Scientist: The target is a mycobacterial monooxygenase protein, or possibly one domain of it. Its sequence is MSIHADRAATVGVVLMKSEEAQAVVEYCRDCDPSITVTDCGTYFLLQSTGDIRIPLPEVAEYLGKPLGLSRFLVVMSTYYGRVQTTDDEFVVTPEVTQFEGVQGAPAR

Our starting binder, a 73-residue miniprotein, is SKEEVEELKKKAREIVKKSPKISPEHREKIVRHMVYLLREEGVSVKYLISNVKVIVDAYDKHPGPWKVILPNQ

Modelled complex:
Amino acid sequence: MSIHADRAATVGVVLMKSEEAQAVVEYCRDCDPSITVTDCGTYFLLQSTGDIRIPLPEVAEYLGKPLGLSRFLVVMSTYYGRVQTTDDEFVVTPEVTQFEGVQGAPAR
Amino acid sequence: SKEEVEELKKKAREIVKKSPKISPEHREKIVRHMVYLLREEGVSVKYLISNVKVIVDAYDKHPGPWKVILPNQ
Repeated sequence: MSIHADRAATVGVVLMKSEEAQAVVEYCRDCDPSITVTDCGTYFLLQSTGDIRIPLPEVAEYLGKPLGLSRFLVVMSTYYGRVQTTDDEFVVTPEVTQFEGVQGAPAR
Repeated sequence: SKEEVEELKKKAREIVKKSPKISPEHREKIVRHMVYLLREEGVSVKYLISNVKVIVDAYDKHPGPWKVILPNQ
């Protein structure tokens, strides 16, 4: 069975290993296990088939000190998806793929 | 400093150029992002070079399309 590896990720977030990245991983493990975490050696790869939402105040509880968006964005290397940020939350959502159903219209 | 910015640009460009999966347009976006972090967040050149290597590794090993956050498009 390979559902996790197969249909995966419509979003991804790469975090350089750091105390901040570790705190994010611990948050995900406890609070959002739908996020797949892969240890890639020098970085963690977070993936999901839906949104990845990282509420910074909640991660800060795991970190043991405040975590602001600017610091989080230093730790985050690259991503795929559509990013939306506030001072309190980093969100990546799937990009909508527009179907070209006019030509080559799919059968039902 | 100006010297650090030029060092960062040179090293980052060398690293991103090694990956055939990163378009010329994305290379410059990555470099601009690194320069922003150096100037506005005070992040060391050493850390930023490591960050660029991570980005290249992610592009090489995982499907994309990968992006970086730019400070004002």

What is the site like?

Colleague: It spans target strands bearing Val14, Met16, Tyr43, Leu45 and Ser77 through Tyr80, plus a helix bearing Leu73 and Val74. All structures and binding effects here are computational predictions, not measurements. Each step mutates the parent, meaning the best binder so far.

Scientist: First come leucines in place of the binder's Tyr59, which grazes the target's Thr78, and Ile69, which rests on its Met76 and Tyr79. Do they hurt binding?

Colleague: No, they're predicted to be essentially neutral, so the parent stays. Leu59 makes no lasting contact, while Leu69 adds the target's Leu73 and Val83. Touching more residues doesn't guarantee a gain.

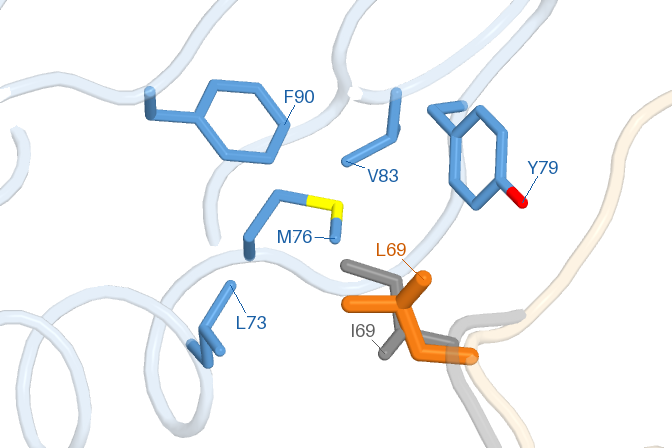
Leucine (orange) in place of Ile69 (gray), with target residues including Leu73, Met76, Tyr79 and Val83 in blue. Each close-up shows one of several predicted models, with close polar atoms joined by dashes; the text counts only contacts that most of the models share.

Scientist: How do glutamine in place of Val54 and leucine in place of Lys67 look? The valine touches the target's Met16 and Tyr43. The lysine hydrogen-bonds to its Thr78, Tyr79 and Gly81 and forms a salt bridge with Glu95.

Colleague: Very poor; predicted binding deteriorates sharply. Gln54 loses Tyr43, and Leu67 loses Gly81 and Glu95. A polar group on a greasy patch may be costly, but either mutation could be responsible.

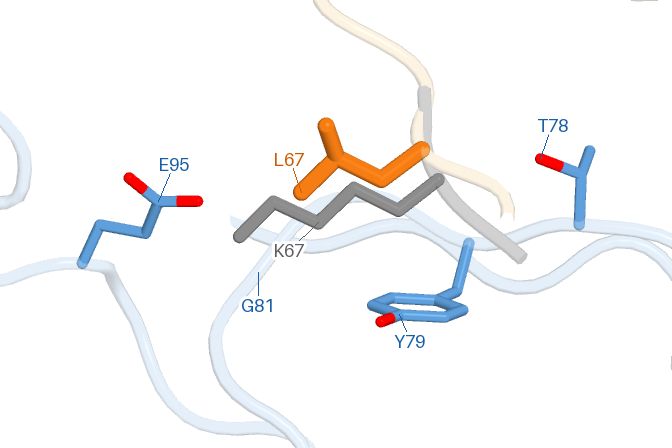
Leucine in place of Lys67, with the target's Thr78, Tyr79, Gly81 and Glu95.

Scientist: Does asparagine in place of that same Lys67, with phenylalanine in place of Ile69 on the target's Met76 and Tyr79, impair binding?

Colleague: No, modelled binding improves, and this becomes the parent. Asn67 keeps the backbone hydrogen bonds to Thr78 and Tyr79 without the salt bridge. Phe69 leaves Met76 and spreads over Leu73, Tyr79, Val83 and Thr85, a mostly nonpolar patch that plausibly suits a ring.

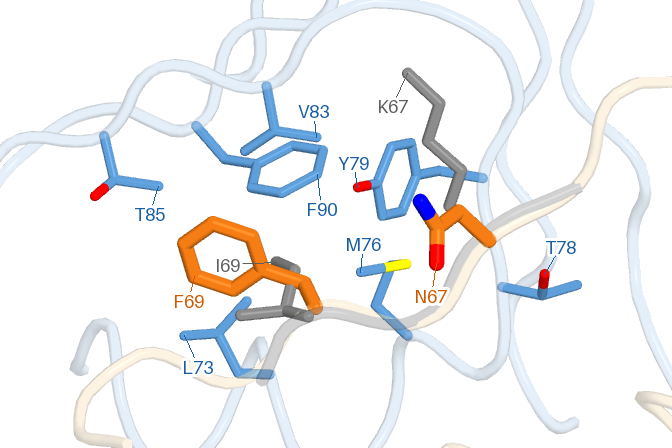
Phenylalanine in place of Ile69 and asparagine in place of Lys67, near the target's Leu73, Tyr79, Val83 and Thr85.

Scientist: Next is leucine in place of Glu41, which leans on the target's Val74, and phenylalanine in place of Asn51, which touches its Met16 and hydrogen-bonds to Ser77. Is that a downgrade?

Colleague: No, a lateral move in the predictions, and it isn't kept. Leu41 only skims the target. Phe51 gives up the hydrogen bond but adds Val74 and Met76, perhaps an even trade.

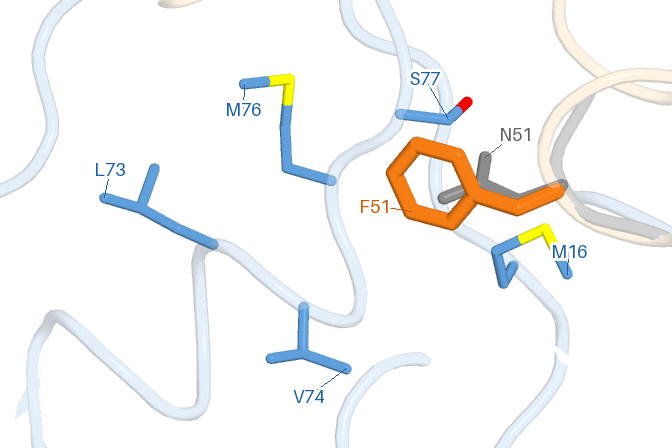
Phenylalanine in place of Asn51, with the target's Met16, Val74, Met76 and Ser77.

Scientist: Take tyrosine in place of Pro63, which brushes the target's Tyr80, and phenylalanine in place of Trp66, which lies across its Gly12, Val14, Leu45 and Thr78 through Tyr80. Would that outcompete the parent?

Colleague: No, it's expected to lose. Tyr63 finds no stable partner, Phe66 misses Gly12, and the binder's Phe69 slips off Thr85. The smaller ring may fill the space less well, or the loop may miss its proline.

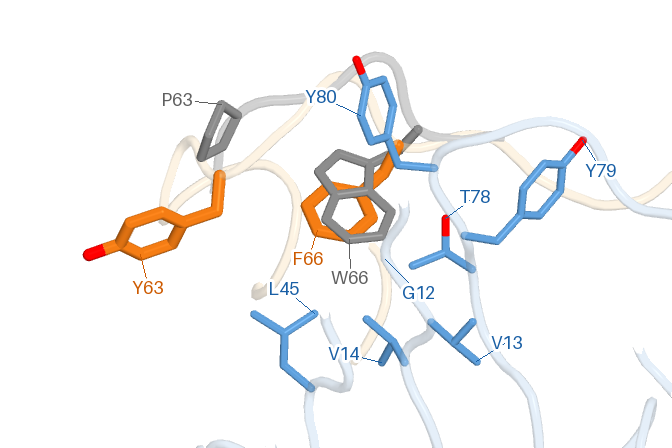
Phenylalanine in place of Trp66 and tyrosine in place of Pro63, near the target's Gly12, Val14, Leu45 and Tyr80.

Scientist: Before I order threonine in place of Ile55, which sits against the target's Ser77 and Thr78, with glycine in place of the lightly touching Pro63, do they hurt?

Colleague: Yes, predicted binding suffers. Thr55 swaps packing for hydrogen bonds to Ser77, which may not repay the cost of shedding water. Gly63 has no steady contact and could loosen the loop.

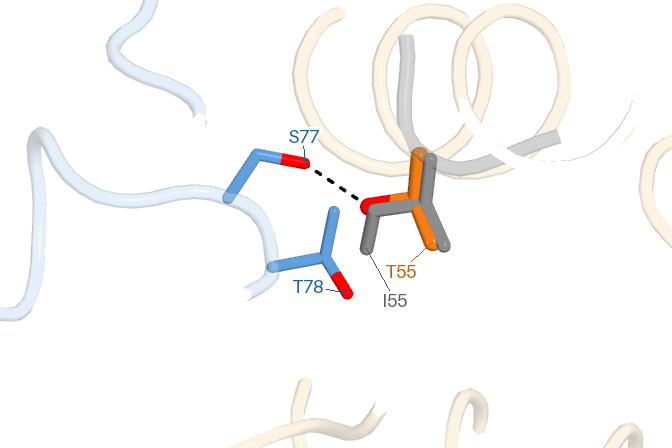
Threonine in place of Ile55, with the target's Ser77 and Thr78.

Scientist: How about lysine in place of that Pro63, and methionine in place of Ala58, which just reaches the target's Val14, Tyr43 and Thr78?

Colleague: Poor; computed binding declines. Lys63 holds nothing. Met58 meets all three plus Leu45, but the binder's His62 loses Tyr43 and Leu45, and its Asp57 stops packing against Tyr43. Methionine may crowd its neighbors.

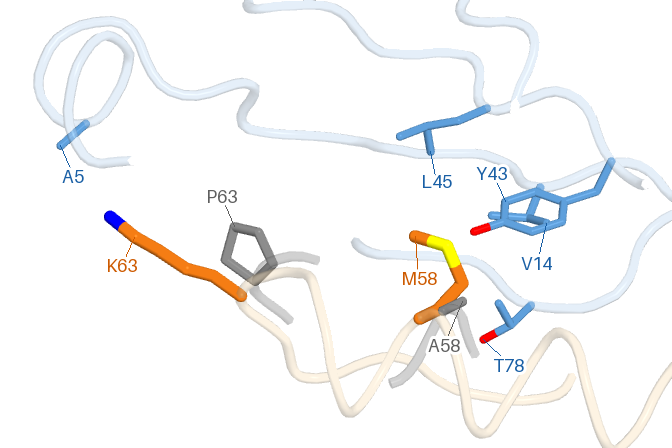
Methionine in place of Ala58 and lysine in place of Pro63, near the target's Val14, Tyr43, Leu45 and Thr78.

Scientist: Is binding impaired by arginine in place of Glu41, on the target's Val74, with valine in place of the broadly packed Trp66?

Colleague: Yes, severely, the predictions say. Arg41 merely grazes the target's Ser70, Val66 retains only Thr78, and the binder's His62 loses its bond to Tyr43. Valine probably leaves much of tryptophan's space empty.

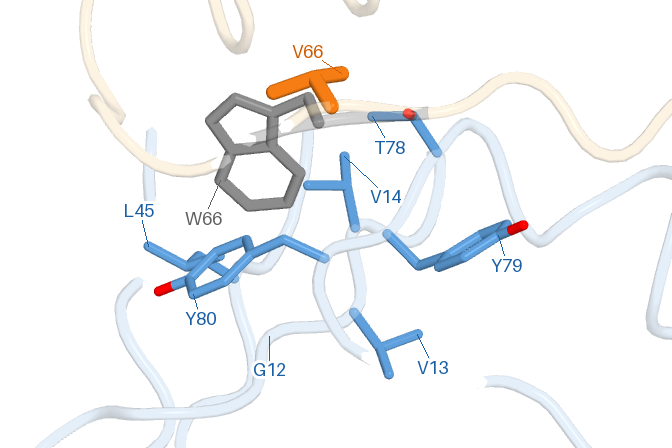
Valine in place of Trp66, with the target's Val14, Leu45, Thr78, Tyr79 and Tyr80.

Scientist: Now lysine in place of Gly64, which skims the target's Tyr80, and phenylalanine in place of Val68, which skims its Ser77 through Tyr79. A downgrade?

Colleague: No, a predicted upgrade, and the new parent. Lys64 lies along Tyr80 and hydrogen-bonds to the backbone of the target's Asp6 and Ala9, while Phe68 settles on Thr78. The binder's His62 switches its bond from Tyr43 to Asp6, though Trp66 loses Leu45 and Ile55 loses Ser77. Lysine's length and terminal amine likely secure a new foothold.

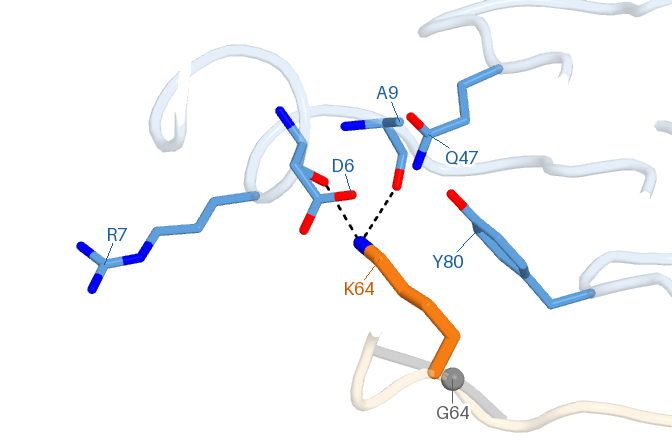
Lysine in place of Gly64, with the target's Asp6, Ala9 and Tyr80.

Scientist: Would methionine in place of Trp66, now on the target's Val14 and Thr78 through Tyr80, with leucine in place of Asn67, bonded to Thr78 and Tyr79, beat the parent?

Colleague: No, it's predicted to lose badly. Leu67 keeps the backbone bonds, but Met66 misses Val14, and the binder's His62 and Lys64 lose their bonds to Asp6. A flexible chain may support this loop less well than a broad ring.

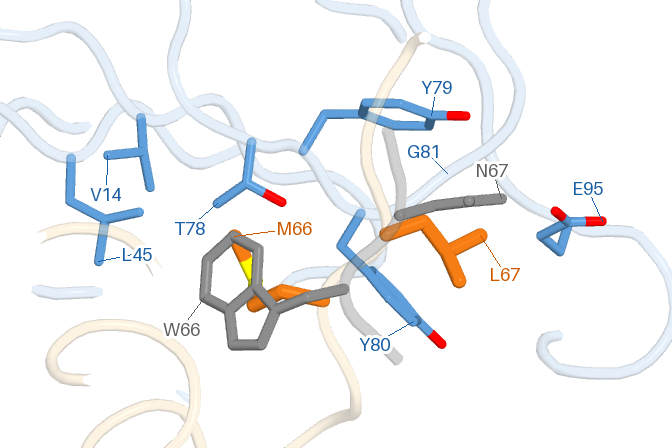
Methionine in place of Trp66 and leucine in place of Asn67, near the target's Val14, Thr78, Tyr79 and Tyr80.

Scientist: Consider glutamate in place of Pro65, which rests on the target's Tyr80, and arginine in place of Phe69, on its Leu73, Val83 and Thr85. Any harm?

Colleague: No, they're modelled as about neutral, and the parent stands. Glu65 makes only glancing contact. Arg69 still covers Leu73 and Val83 and hydrogen-bonds to Thr85, so its long stem may substitute for the ring.

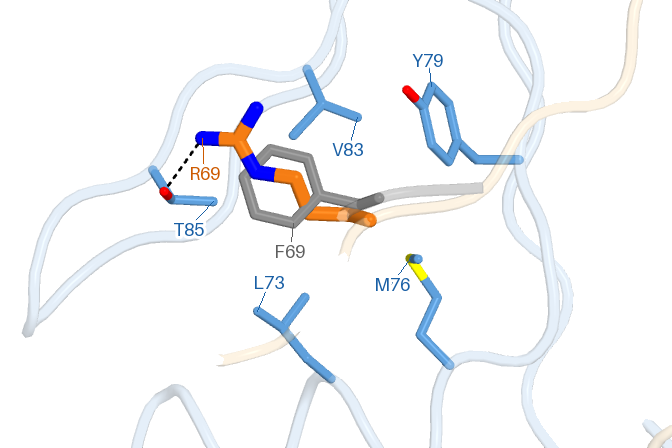
Arginine in place of Phe69, with the target's Leu73, Val83 and Thr85.

Scientist: How do glutamine in place of Asn51, on the target's Met16 and Ser77, and leucine in place of His62, bonded to its Asp6 and touching Leu45, look?

Colleague: Poor; predicted binding drops. Gln51 adds bonds to the backbone of the target's Val74 and Val75, and Leu62 touches Ile3 and Leu45. But leucine's side chain can't hydrogen-bond, and the binder's Lys64 also leaves Asp6, which may outweigh those gains.

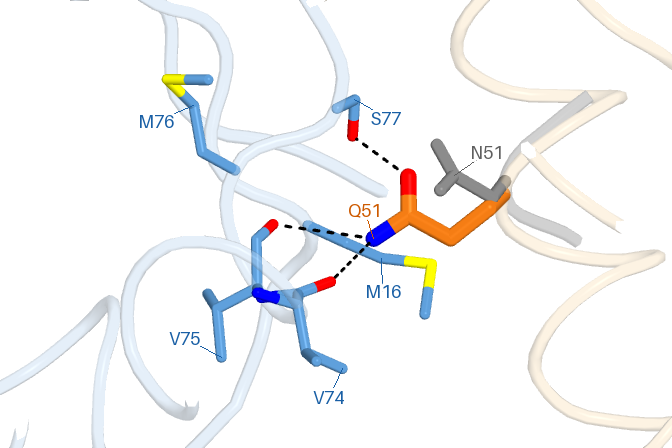
Glutamine in place of Asn51, with the target's Met16, Val74, Val75 and Ser77.

Scientist: Does tyrosine in place of that His62 impair binding when paired with phenylalanine in place of Asp57, which hydrogen-bonds to the target's Tyr43?

Colleague: Yes, greatly, as modelled. Phe57 still touches Tyr43 and Tyr62 still touches Leu45, but the hydrogen bonds to Tyr43 and Asp6 both vanish. Bulk apparently can't replace those polar links.

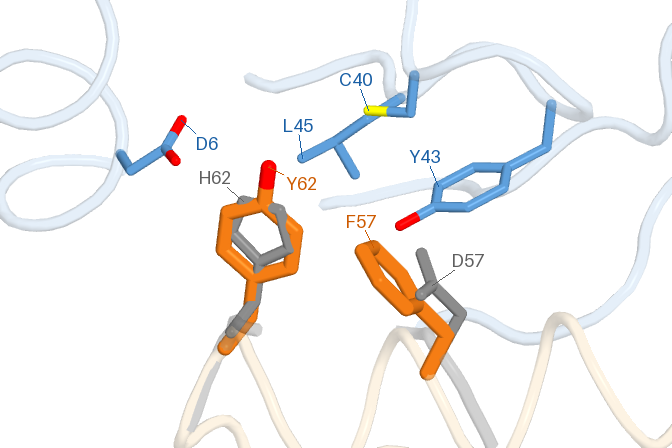
Tyrosine in place of His62 and phenylalanine in place of Asp57, near the target's Asp6, Tyr43 and Leu45.

Scientist: Then glycine in place of Lys64, which holds the target's Asp6, Ala9 and Tyr80, and lysine in place of Asn67, on its Thr78 and Tyr79. Is restoring those starting residues a downgrade?

Colleague: Yes, a large predicted one. Lys67 regains Gly81 and Glu95, but Gly64 only brushes Tyr80, and the binder's Pro65 loses its hold there. The salt bridge seemingly can't compensate for the lost foothold.

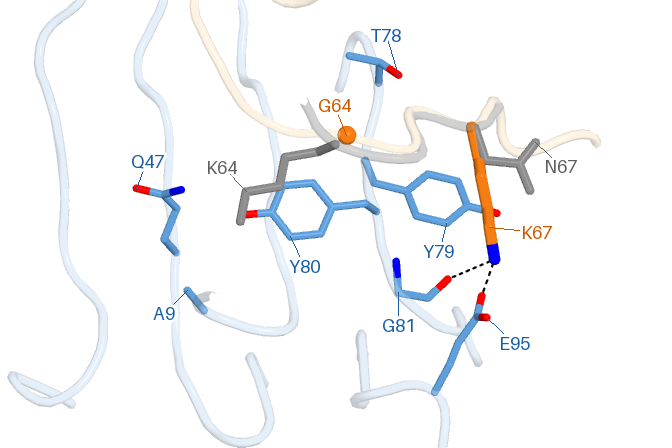
Lysine in place of Asn67 and glycine in place of Lys64, near the target's Ala9, Tyr80, Gly81 and Glu95.

Scientist: Would tryptophan in place of that Lys64, with serine in place of Glu41 on the target's Val74, outcompete the parent?

Colleague: No, it's expected to fall behind. Ser41 hardly reaches Val74, Trp64 keeps only Tyr80, and the binder's His62 loses Asp6. The ring probably can't mimic lysine's bonds to the target backbone.

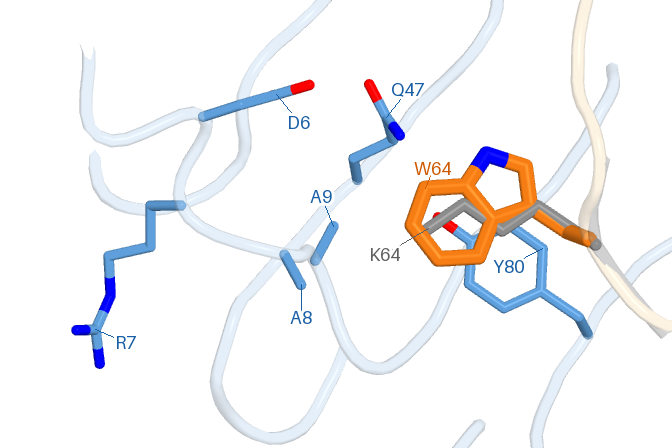
Tryptophan in place of Lys64, with the target's Asp6, Ala9 and Tyr80.

Scientist: What of leucine in place of Ile15, which has no regular target contact, and valine in place of Ala58, which grazes the target's Val14 and Tyr43? Do they hurt?

Colleague: No, they're predicted to help, and both enter the parent. Val58 nestles against Val14 and Tyr43, plausibly filling a small gap. The binder's Asn67 gains a hydrogen bond to Tyr79, while its Ile55 leaves Thr78. Leu15 stays off the interface, so contacts can't explain any part it plays.

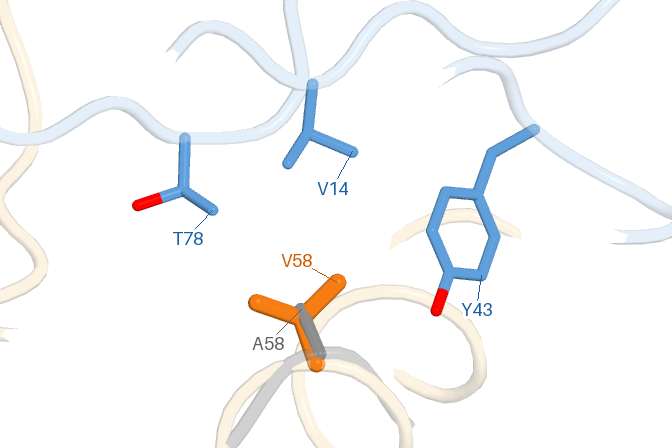
Valine in place of Ala58, with the target's Val14, Tyr43 and Thr78.

Scientist: How do threonine in place of Val43, on the target's Val74, and methionine in place of Asn51, on its Met16 and Ser77, look?

Colleague: Unremarkable; computed binding is about unchanged, so neither is kept. Thr43 still touches Val74. Met51 keeps both partners without the Ser77 hydrogen bond, again suggesting that bond is dispensable.

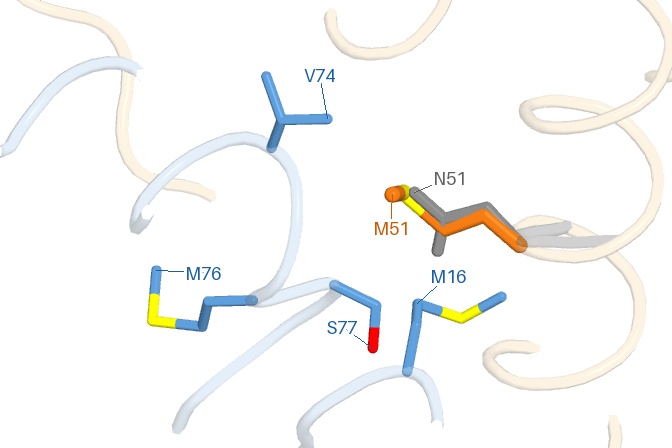
Methionine in place of Asn51, with the target's Met16, Val74, Met76 and Ser77.

Scientist: Does histidine in place of that Asn51 impair binding alongside alanine in place of Lys64, which bonds to the target's Asp6 and Ala9?

Colleague: Yes, predicted binding falls steeply. His51 reproduces asparagine's contacts, but Ala64 reaches only Tyr80. The binder's His62 swings from Asp6 back to Tyr43, and its Asn67 loses the added Tyr79 bond. The missing lysine is the likelier cause.

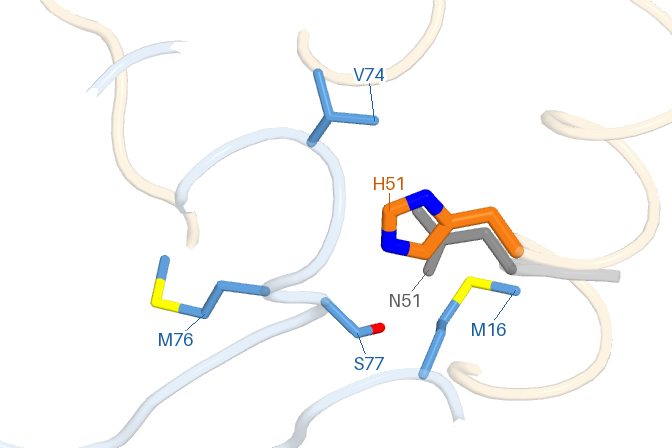
Histidine in place of Asn51, with the target's Met16, Val74, Met76 and Ser77.

Scientist: Is isoleucine in place of Val58, against the target's Val14 and Tyr43, with tyrosine in place of Phe68, on its Thr78, a downgrade?

Colleague: Yes, according to the predictions. Ile58 adds Leu45 and Tyr68 stays on Thr78, so the contacts offer no clear explanation. As with methionine, position 58 may be overfilled.

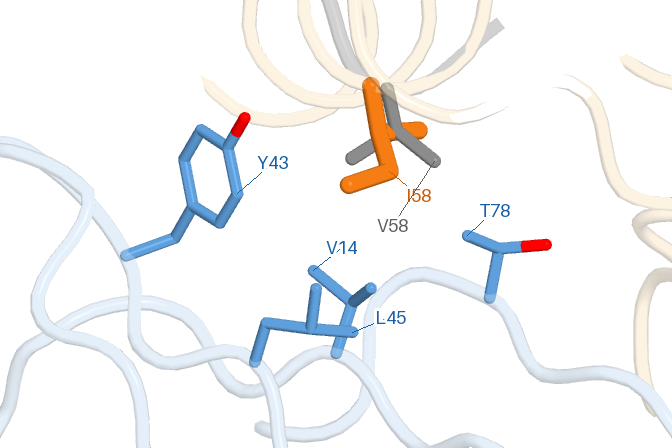
Isoleucine in place of Val58, with the target's Val14, Tyr43, Leu45 and Thr78.

Scientist: Which design is best overall?

Colleague: The one carrying Leu15, Val58, Lys64, Asn67, Phe68 and Phe69. It's predicted to bind far better than the start, with a confidently modelled interface. Its sequence is SKEEVEELKKKARELVKKSPKISPEHREKIVRHMVYLLREEGVSVKYLISNVKVIVDVYDKHPKPWNFFLPNQ

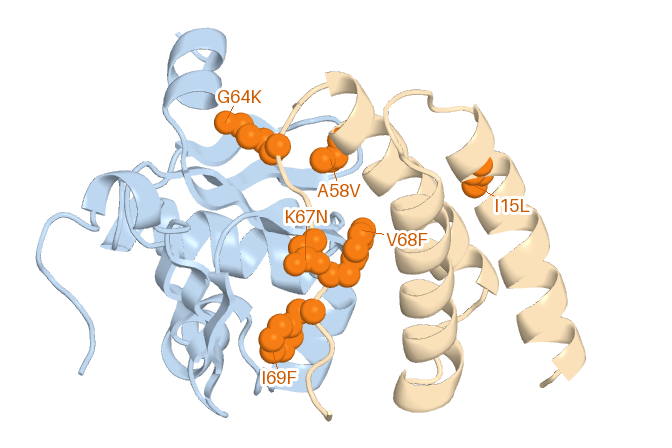
The final complex, with the target pale blue, the binder pale orange and side chains differing from the start as orange spheres.

Scientist: So what does this target want?

Colleague: Mutations came in pairs, so individual credit is inferred. In the binder's tail loop, the predictions favor tryptophan at 66 across the target's Val14 and Thr78 through Tyr80, lysine at 64 reaching its Asp6 and Ala9 backbone, and histidine at 62 bonding to Asp6. Asn67 pairs with the target's strand, Phe68 covers Thr78, and a ring or long stem at 69 covers Leu73 and Val83.

On the binder's third helix, they favor compact nonpolar residues at 54 and 58, and Asp57 bonding to the target's Tyr43. The binder's Tyr47, never varied, sits on Met16 and Val74, while position 51 tolerates phenylalanine or methionine. The predictions argue against shrinking Trp66, replacing Lys64 or Pro63, making 54 or 55 polar, going beyond valine at 58, and trading the hydrogen bonds at 57 and 62 for bulk.